Engineer: The binder covers a surface formed by the N-terminal tail, neighbouring strands and a helical stretch of a Pseudomonas DUF2442 domain-containing protein.

The target is: MASMKRPRLQAVQPHPGKRLELAFTNGQRFELDMSDALASHPGLAPLSKGKAFEGVTLGDGGWTVEWPELDIQIGADTLLLDALAQAAARRKHLCSVPEIALTLK

The starting 80-residue minibinder is: SPEVDLLKMQNVERITSRDGKTFFLADDVEDGELYVAVVARDGFDLEPYAFERSRVEELFRFLRSQGVPEETLSSLRWLQ

Modelled complex:
Amino acid sequence: MASMKRPRLQAVQPHPGKRLELAFTNGQRFELDMSDALASHPGLAPLSKGKAFEGVTLGDGGWTVEWPELDIQIGADTLLLDALAQAAARRKHLCSVPEIALTLK
Amino acid sequence: SPEVDLLKMQNVERITSRDGKTFFLADDVEDGELYVAVVARDGFDLEPYAFERSRVEELFRFLRSQGVPEETLSSLRWLQ
């Protein structure tokens, strides 16, 4: 087992389409699309209603985000890992070369 | 002992075990010699594990022991 340097948020901002913008104390910023998580995780389903998602704020000094009215809290480390996984998937998709194009060369 | 910095990870992939346990598998860019598996327990506790890239069989043995299906492991052949 290794140890982990925990990331800490300095800001969180909700965006249309159930997306979060995550700004960490080292200046790095990430975008996270939460629409799939809200649709598939029962504990998060209340965030799909109305303007509930927009109520997000930093929790626990930036170690979490939270929706205090709904008693929902998520660790910044979990959010970062999900954001990194989405970013990697986007890079793979955008950098793909169609098989037809490779064949014609 | 190595300290994993999540802000420096590349090629992060989210995978799930048969019993619904979430893992994040990543490439540690700074070390270049490690694969990192982060186990998410009920979405609250994250446990990092580091594996030497030259010993990728140990990573697969670990994931298998944690209940990751063989079809998922087959999709991870890019690590080899």
């Amino acid at each position: 087992m290794a140890s982990m340097k925990r990331p800490r948020l300095q800001a969180v901002q909700p965006h249309p389409g159930k997306r979060l913008e995550l700004a960490f104390t080292n200046g790095q910023r990430f975008e996270l699309d939460m629409s799939d998580a809200l649709a598939s995780h029962p504990g998060l389903a209340p965030l799909s209603k109305g303007k509930a998602f927009e109520g997000v704020t930093l929790g626990d000094g930036g170690w979490t985000v939270e929706w205090p009215e709904l008693d929902i809290q998520i660790g910044a480390d979990t959010l970062l890992l999900d954001a990194l996984a989405q970013a990697a998937a986007r890079r793979k998709h955008l950098c793909s070369v169609p098989e037809i194009a490779l064949t014609l060369k | 002992s190595p300290e994993v910095d999540l802000l420096k990870m590349q090629n992060v992939e989210r995978i799930t075990s048969r019993d619904g346990k979430t893992f994040f598998l990543a490439d540690d860019v700074e070390d270049g010699e490690l694969y990192v598996a982060v186990v998410a327990r009920d979405g609250f506790d994250l446990e990092p594990y580091a594996f030497e890239r030259s010993r990728v069989e140990e990573l697969f043995r670990f994931l298998r022991s944690q209940g990751v299906p063989e079809e998922t492991l087959s999709s991870l052949r890019w690590l080899q």

Analyst: All structures and binding outcomes here are computational estimates, and none has been measured. Each mutant is built from and compared with the incumbent, the best design so far.

Engineer: Take P2S, E3Y, N11V and E47A. Binder Pro2 hydrogen-bonds through its backbone to target Ser3, Glu3 meets target Lys5, Asn11 grazes target Ala88 and Arg91, and Glu47 touches target Met1.

Analyst: Predicted binding is greatly reduced. No reliable complex emerges, and no single mutation can be blamed.

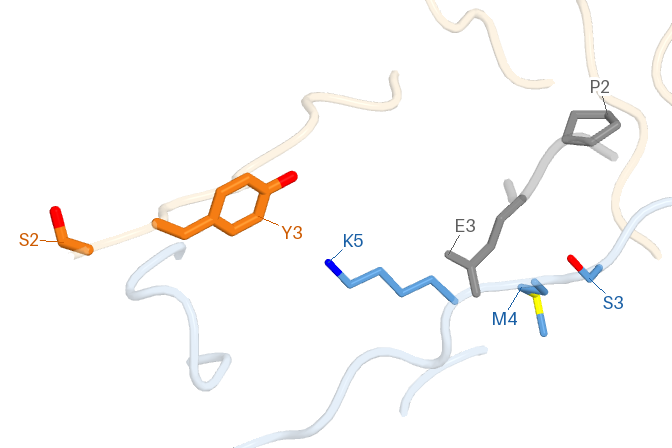
E3Y and P2S are overlaid on the incumbent's pose near target Ser3, Met4 and Lys5, with old side chains gray, new ones orange and target residues blue. These views use one predicted model apiece and draw its polar contacts as dashes; a bond that most other predictions lack is treated as absent in the text.

Engineer: What about E3P, replacing the glutamate against target Lys5?

Analyst: It is predicted to bind more weakly. Proline touches target Met4 as well as Lys5, but may constrain the loop or sacrifice a useful charge.

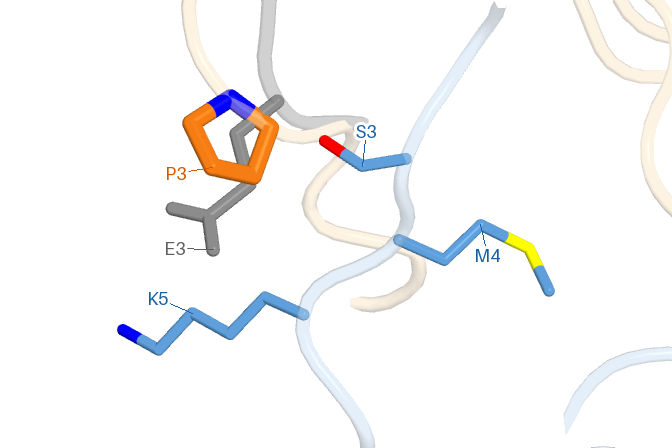
E3P is shown near target Ser3, Met4 and Lys5.

Engineer: And N11G, where asparagine brushes target Ala88 and Arg91?

Analyst: Predicted binding is reduced. Only the faint Arg91 contact remains, and glycine may make the loop too flexible.

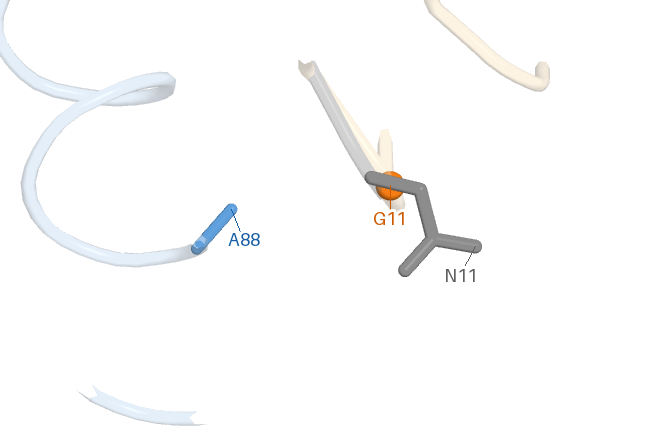
N11G is shown beside target Ala88.

Engineer: Binder Leu6 nestles among target Met4, Pro7, Asp77 and Leu81. What does L6M do?

Analyst: It is predicted to be severely damaging, with no dependable placement. This site between tail and helix probably prefers leucine's branched shape to a longer, flexible chain.

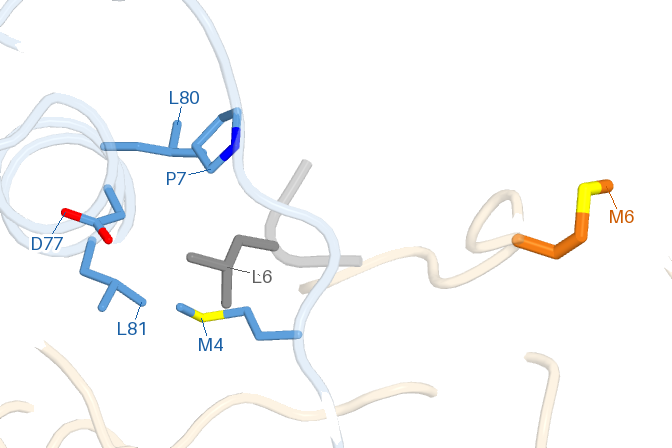
L6M is overlaid among target Met4, Pro7, Asp77 and Leu81.

Engineer: P48F changes a strand proline that lies along target Ala2, Ser3 and Met4, sharing a backbone hydrogen bond with Ala2.

Analyst: The mutant is predicted to bind far more weakly, and its docking is uncertain. Phenylalanine may be too bulky this close to the tail.

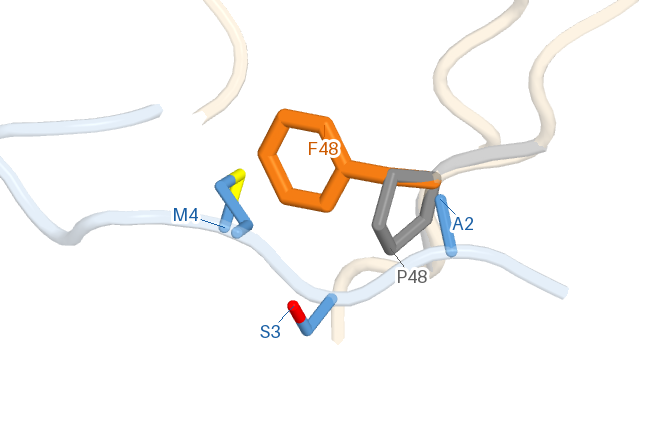
P48F is overlaid beside target Ala2, Ser3 and Met4.

Engineer: Consider E3Q, L6V, R14H and G43R. Binder Glu3 touches target Lys5, Leu6 sits between tail and helix, Arg14 forms a salt bridge with target Asp82, and Gly43 has no lasting contact.

Analyst: Together they are predicted to impair binding greatly, leaving no credible complex. Shortening Leu6 and removing the bridging arginine are plausible causes, neither isolated here.

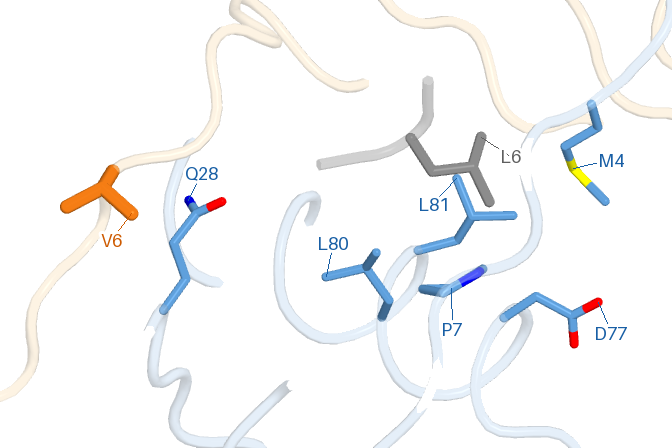
L6V is overlaid among target Met4, Pro7, Asp77 and Leu81.

Engineer: How does V39L fare? That strand valine makes no consistent target contact.

Analyst: It is predicted to bind far more tightly and becomes the incumbent. Leucine makes no consistent contact either, and binder Arg14 loses its salt bridge to target Asp82, so contacts do not explain the gain. Better packing within the binder is one possibility.

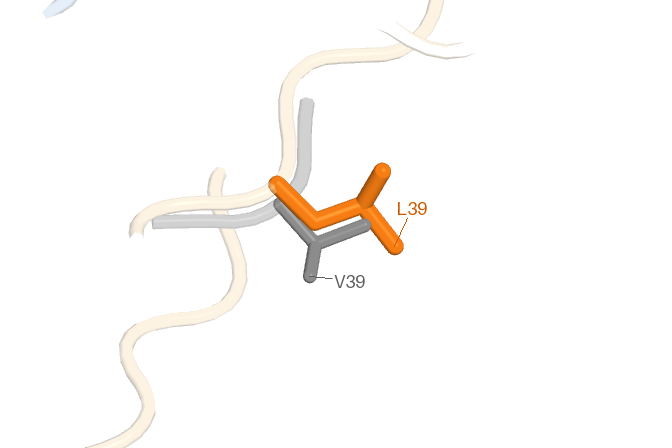
V39L is shown with no target residue near enough to draw.

Engineer: With Leu39 carried forward, what about L7F? Binder Leu7 rests against target Pro7, Phe24, Phe30 and Leu80.

Analyst: Predicted binding is reduced. The ring keeps those partners and adds target Asn26 and Gln28, so lost contacts cannot account for the decline.

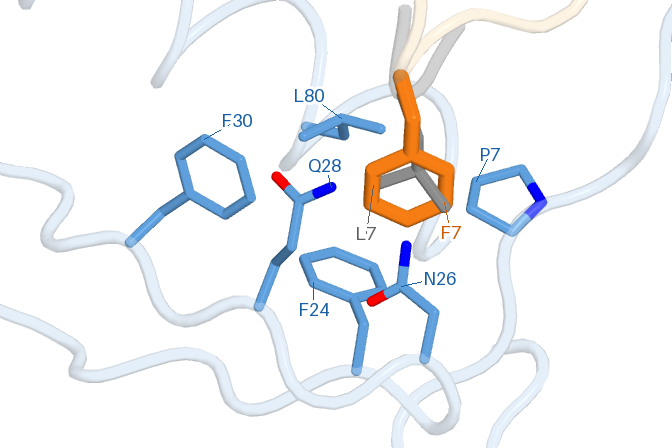
L7F is shown among target Pro7, Phe24, Asn26, Gln28, Phe30 and Leu80.

Engineer: Take S1W, M9Y, F24L and A50Y. Binder Ser1 has no regular partner, Met9 touches target Leu81, Phe24 covers target Leu81, Asp82 and Ala85, and Ala50 grazes target Ala2.

Analyst: The combination is predicted to be very damaging, with no trustworthy arrangement. The new aromatics may crowd the interface, or leucine may cover the helix less well.

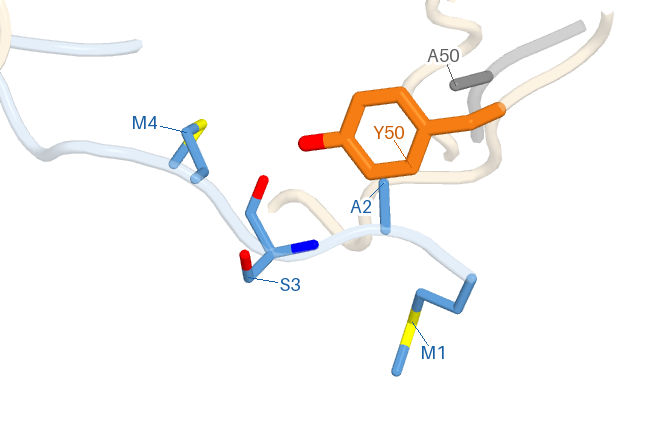
A50Y is overlaid near target Met1, Ala2, Ser3 and Met4.

Engineer: What of P2R, L7Y, F24Y and L46F? Binder Pro2 skims target Ala2 and Ser3, Leu7 meets the patch around target Phe30, Phe24 covers the helix, and Leu46 touches target Met4 and Asp77.

Analyst: Predicted binding is sharply reduced, and the binder shifts. Its Arg2 hydrogen-bonds to target Ser3 and Tyr24 to target Asp82. Tyr7 trades target Phe30 for Asn26, while Phe46 adds target Thr78 and Leu81. Binder Val38 and Tyr49 lose target Leu81 and Met1, respectively, so the shift may cost more than the new bonds repay.

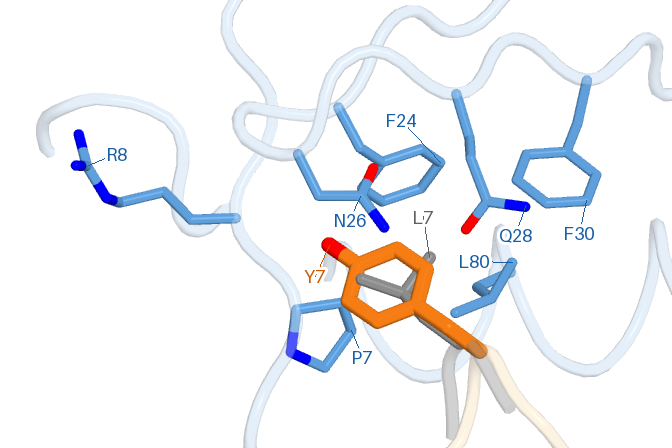
L7Y is shown among target Pro7, Phe24, Asn26, Phe30 and Leu80.

Engineer: Consider D5I, R14L, F24S and L46I. Binder Asp5 forms a salt bridge with target Lys5, Arg14 grazes the helix that Phe24 covers, and Leu46 meets target Met4 and Asp77.

Analyst: This mutant is predicted to bind much more weakly and cannot be placed reliably. Removing both the charge pair and the aromatic cover probably contributes.

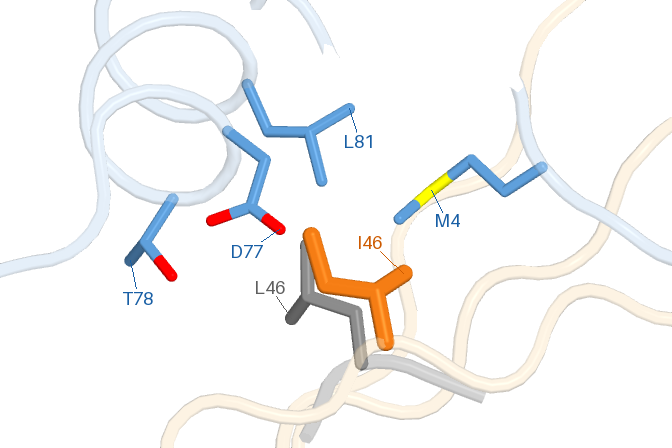
L46I is overlaid near target Met4, Asp77, Thr78 and Leu81.

Engineer: And Y49F, whose tyrosine leans on target Met1?

Analyst: It is predicted to impair binding severely. The ring still meets Met1, and binder Ser1, Pro2 and Gly43 gain contacts. However, binder Glu3 loses target Met4, and Pro48 loses its backbone bond to target Ala2. The hydroxyl may indirectly help align the tail.

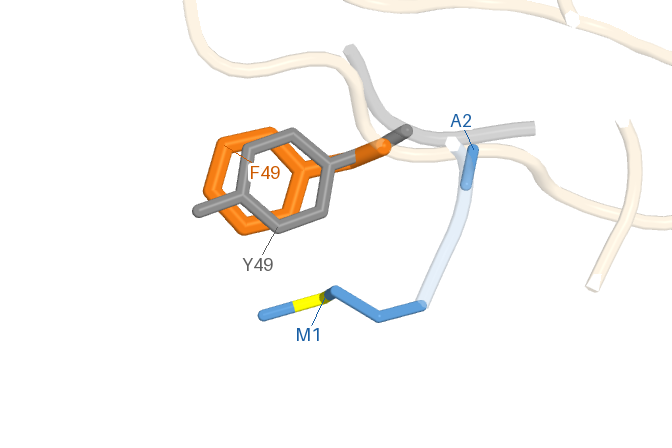
Y49F is shown beside target Met1 and Ala2.

Engineer: What does L46W do, where leucine touches target Met4 and Asp77?

Analyst: Predicted binding is essentially unchanged, so the incumbent stays. Tryptophan adds target Leu81 and hydrogen-bonds to target Thr78. Binder Leu39 also reaches Leu81, and Arg41 bonds to Thr78. Losses may offset this: binder Asp5's salt bridge, Glu3's contact with target Met4, and Val38's with target Leu81.

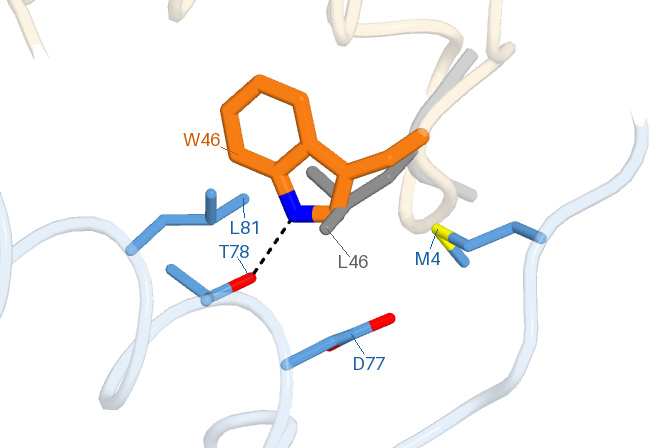
L46W is shown among target Met4, Asp77, Thr78 and Leu81.

Engineer: Take E3T, D5I, N11K and V12A. Binder Glu3 touches target Met4 and Lys5, Asp5 pairs with that lysine, Asn11 brushes target Ala88, and Val12 meets target Leu84 and Ala85.

Analyst: Predicted binding is greatly reduced, with no convincing complex. Losing the acids near the lysine and shrinking Val12 could both matter.

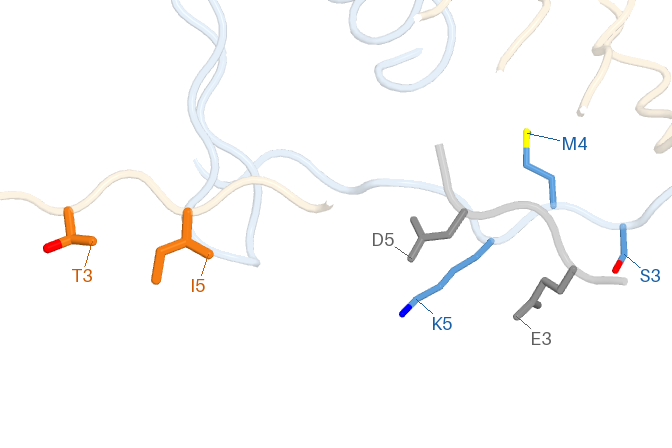
E3T and D5I are overlaid near target Ser3, Met4 and Lys5.

Engineer: How about D5E, L7A, N11Q and L46V? The original residues contact the target around Lys5, Phe30, Ala88 and Met4, respectively.

Analyst: They are predicted to be highly damaging, and the binding geometry is unresolved. Alanine and valine probably leave gaps where the leucines sit.

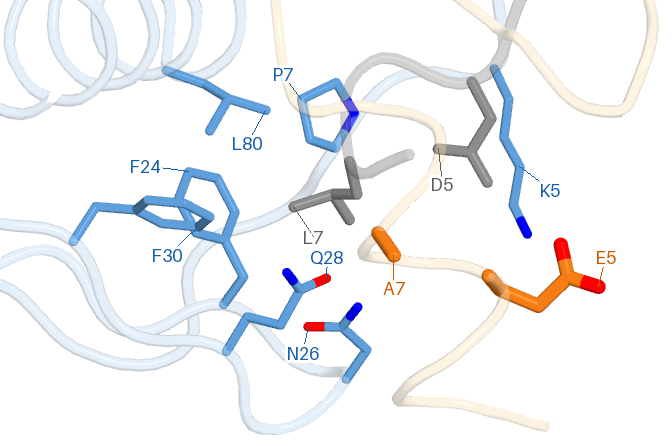
L7A and D5E are overlaid near target Lys5, Pro7, Phe24 and Phe30.

Engineer: M9I changes the loop methionine lying against target Leu81.

Analyst: The mutant is predicted to bind far more weakly, without a dependable docking. Isoleucine branches next to the backbone, which may not suit this loop.

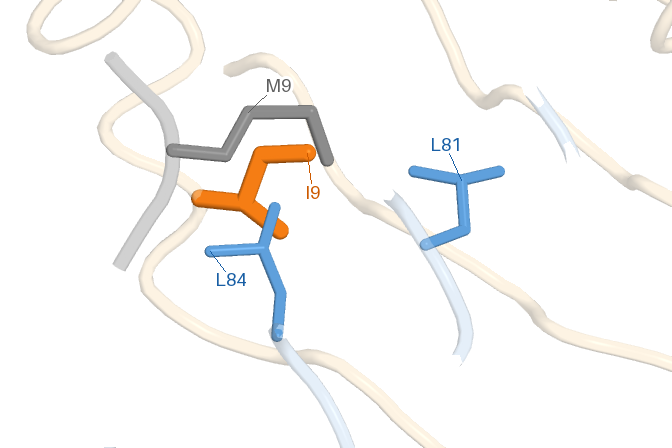
M9I is shown near target Leu81 and Leu84.

Engineer: And L6D, at the leucine among target Met4, Pro7, Asp77 and Leu81?

Analyst: It is predicted to impair binding greatly, and no reliable placement results. Aspartate would probably bury a charge among hydrophobic groups and repel target Asp77.

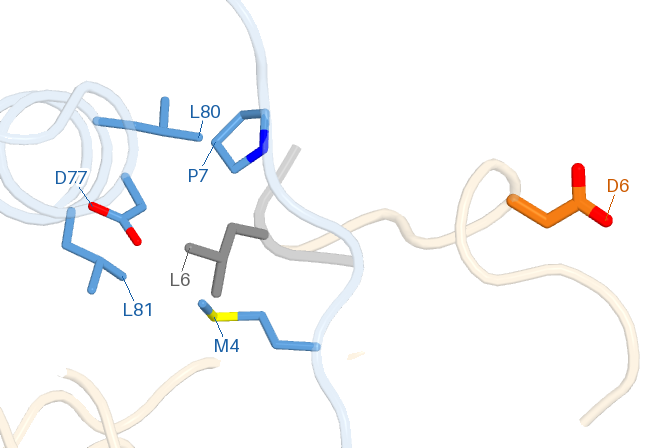
L6D is overlaid among target Met4, Pro7, Asp77 and Leu81.

Engineer: Consider V4I, L7F, K21R and L46W. Binder Val4 pairs its backbone with target Ser3 and Lys5, Leu7 meets the patch around target Phe30, Lys21 has no regular partner, and Leu46 touches target Met4 and Asp77.

Analyst: Predicted binding is improved, making this the incumbent. Ile4 keeps the backbone bonds, Phe7 adds target Asn26 and Gln28, and Arg21 remains unengaged. Trp46 adds target Leu81 and a hydrogen bond to target Thr78. Binder Ser1 gains target Met1 and Leu6 gains target Leu80, while Glu3 loses target Met4, and Met9 and Val38 lose target Leu81. Alone, L7F is predicted to be damaging and L46W tolerated, so the gain may reflect cooperation or the other mutations. None can be singled out.

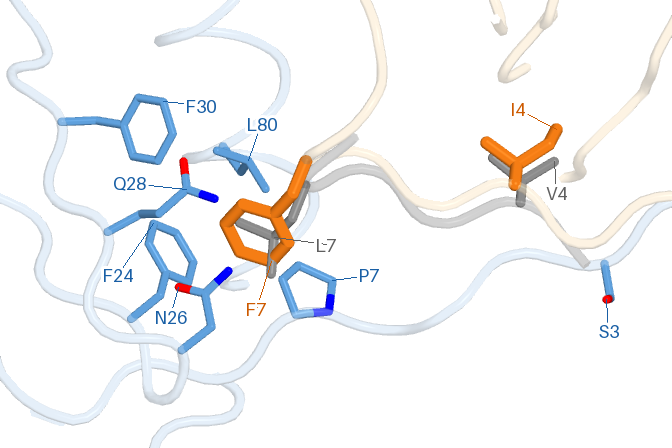
L7F and V4I are shown near target Ser3, Pro7, Phe24, Phe30 and Leu80.

Engineer: Which design is best overall?

Analyst: The one carrying V4I, L7F, K21R, V39L and L46W, which is predicted to bind far more tightly than the start, with a confidently modelled interface.

Its sequence is: SPEIDLFKMQNVERITSRDGRTFFLADDVEDGELYVAVLARDGFDWEPYAFERSRVEELFRFLRSQGVPEETLSSLRWLQ

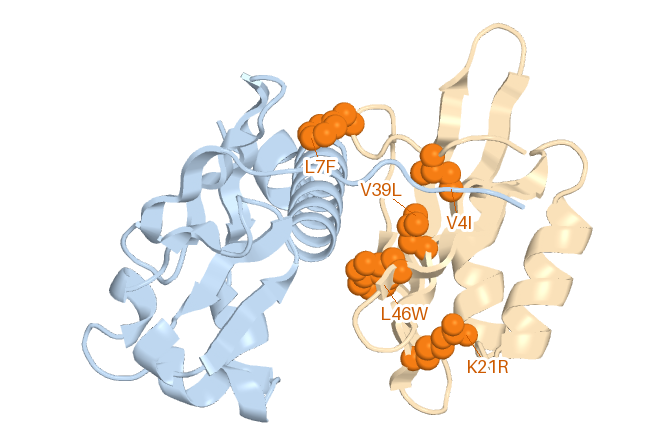
The final complex shows the target in pale blue, the binder in pale orange and side chains differing from the start as orange spheres.

Engineer: What does this target want from a binder?

Analyst: The predictions favor backbone pairing with the target's tail through binder positions 2 and 4, with Asp5 beside target Lys5 and a compact Pro48 along the tail. At the hydrophobic centre, they favor leucine at binder position 6 and a large nonpolar residue at 7, where phenylalanine is preferred only as part of the final combination.

Against the helix, they favor nonpolar cover from binder Val12 and Phe24, and allow Trp46 and Arg41 to hydrogen-bond with target Thr78. Binder Leu39 gives the only isolated predicted gain, and meets target Met4 and Leu81 in the final model.

They disfavor methionine or aspartate at binder position 6, proline at 3, isoleucine at 9, glycine at 11, and phenylalanine at 48 or 49. Shrinking the hydrophobic residues at 7, 12, 24 or 46 also looks unfavorable, though that evidence comes only from combined mutations.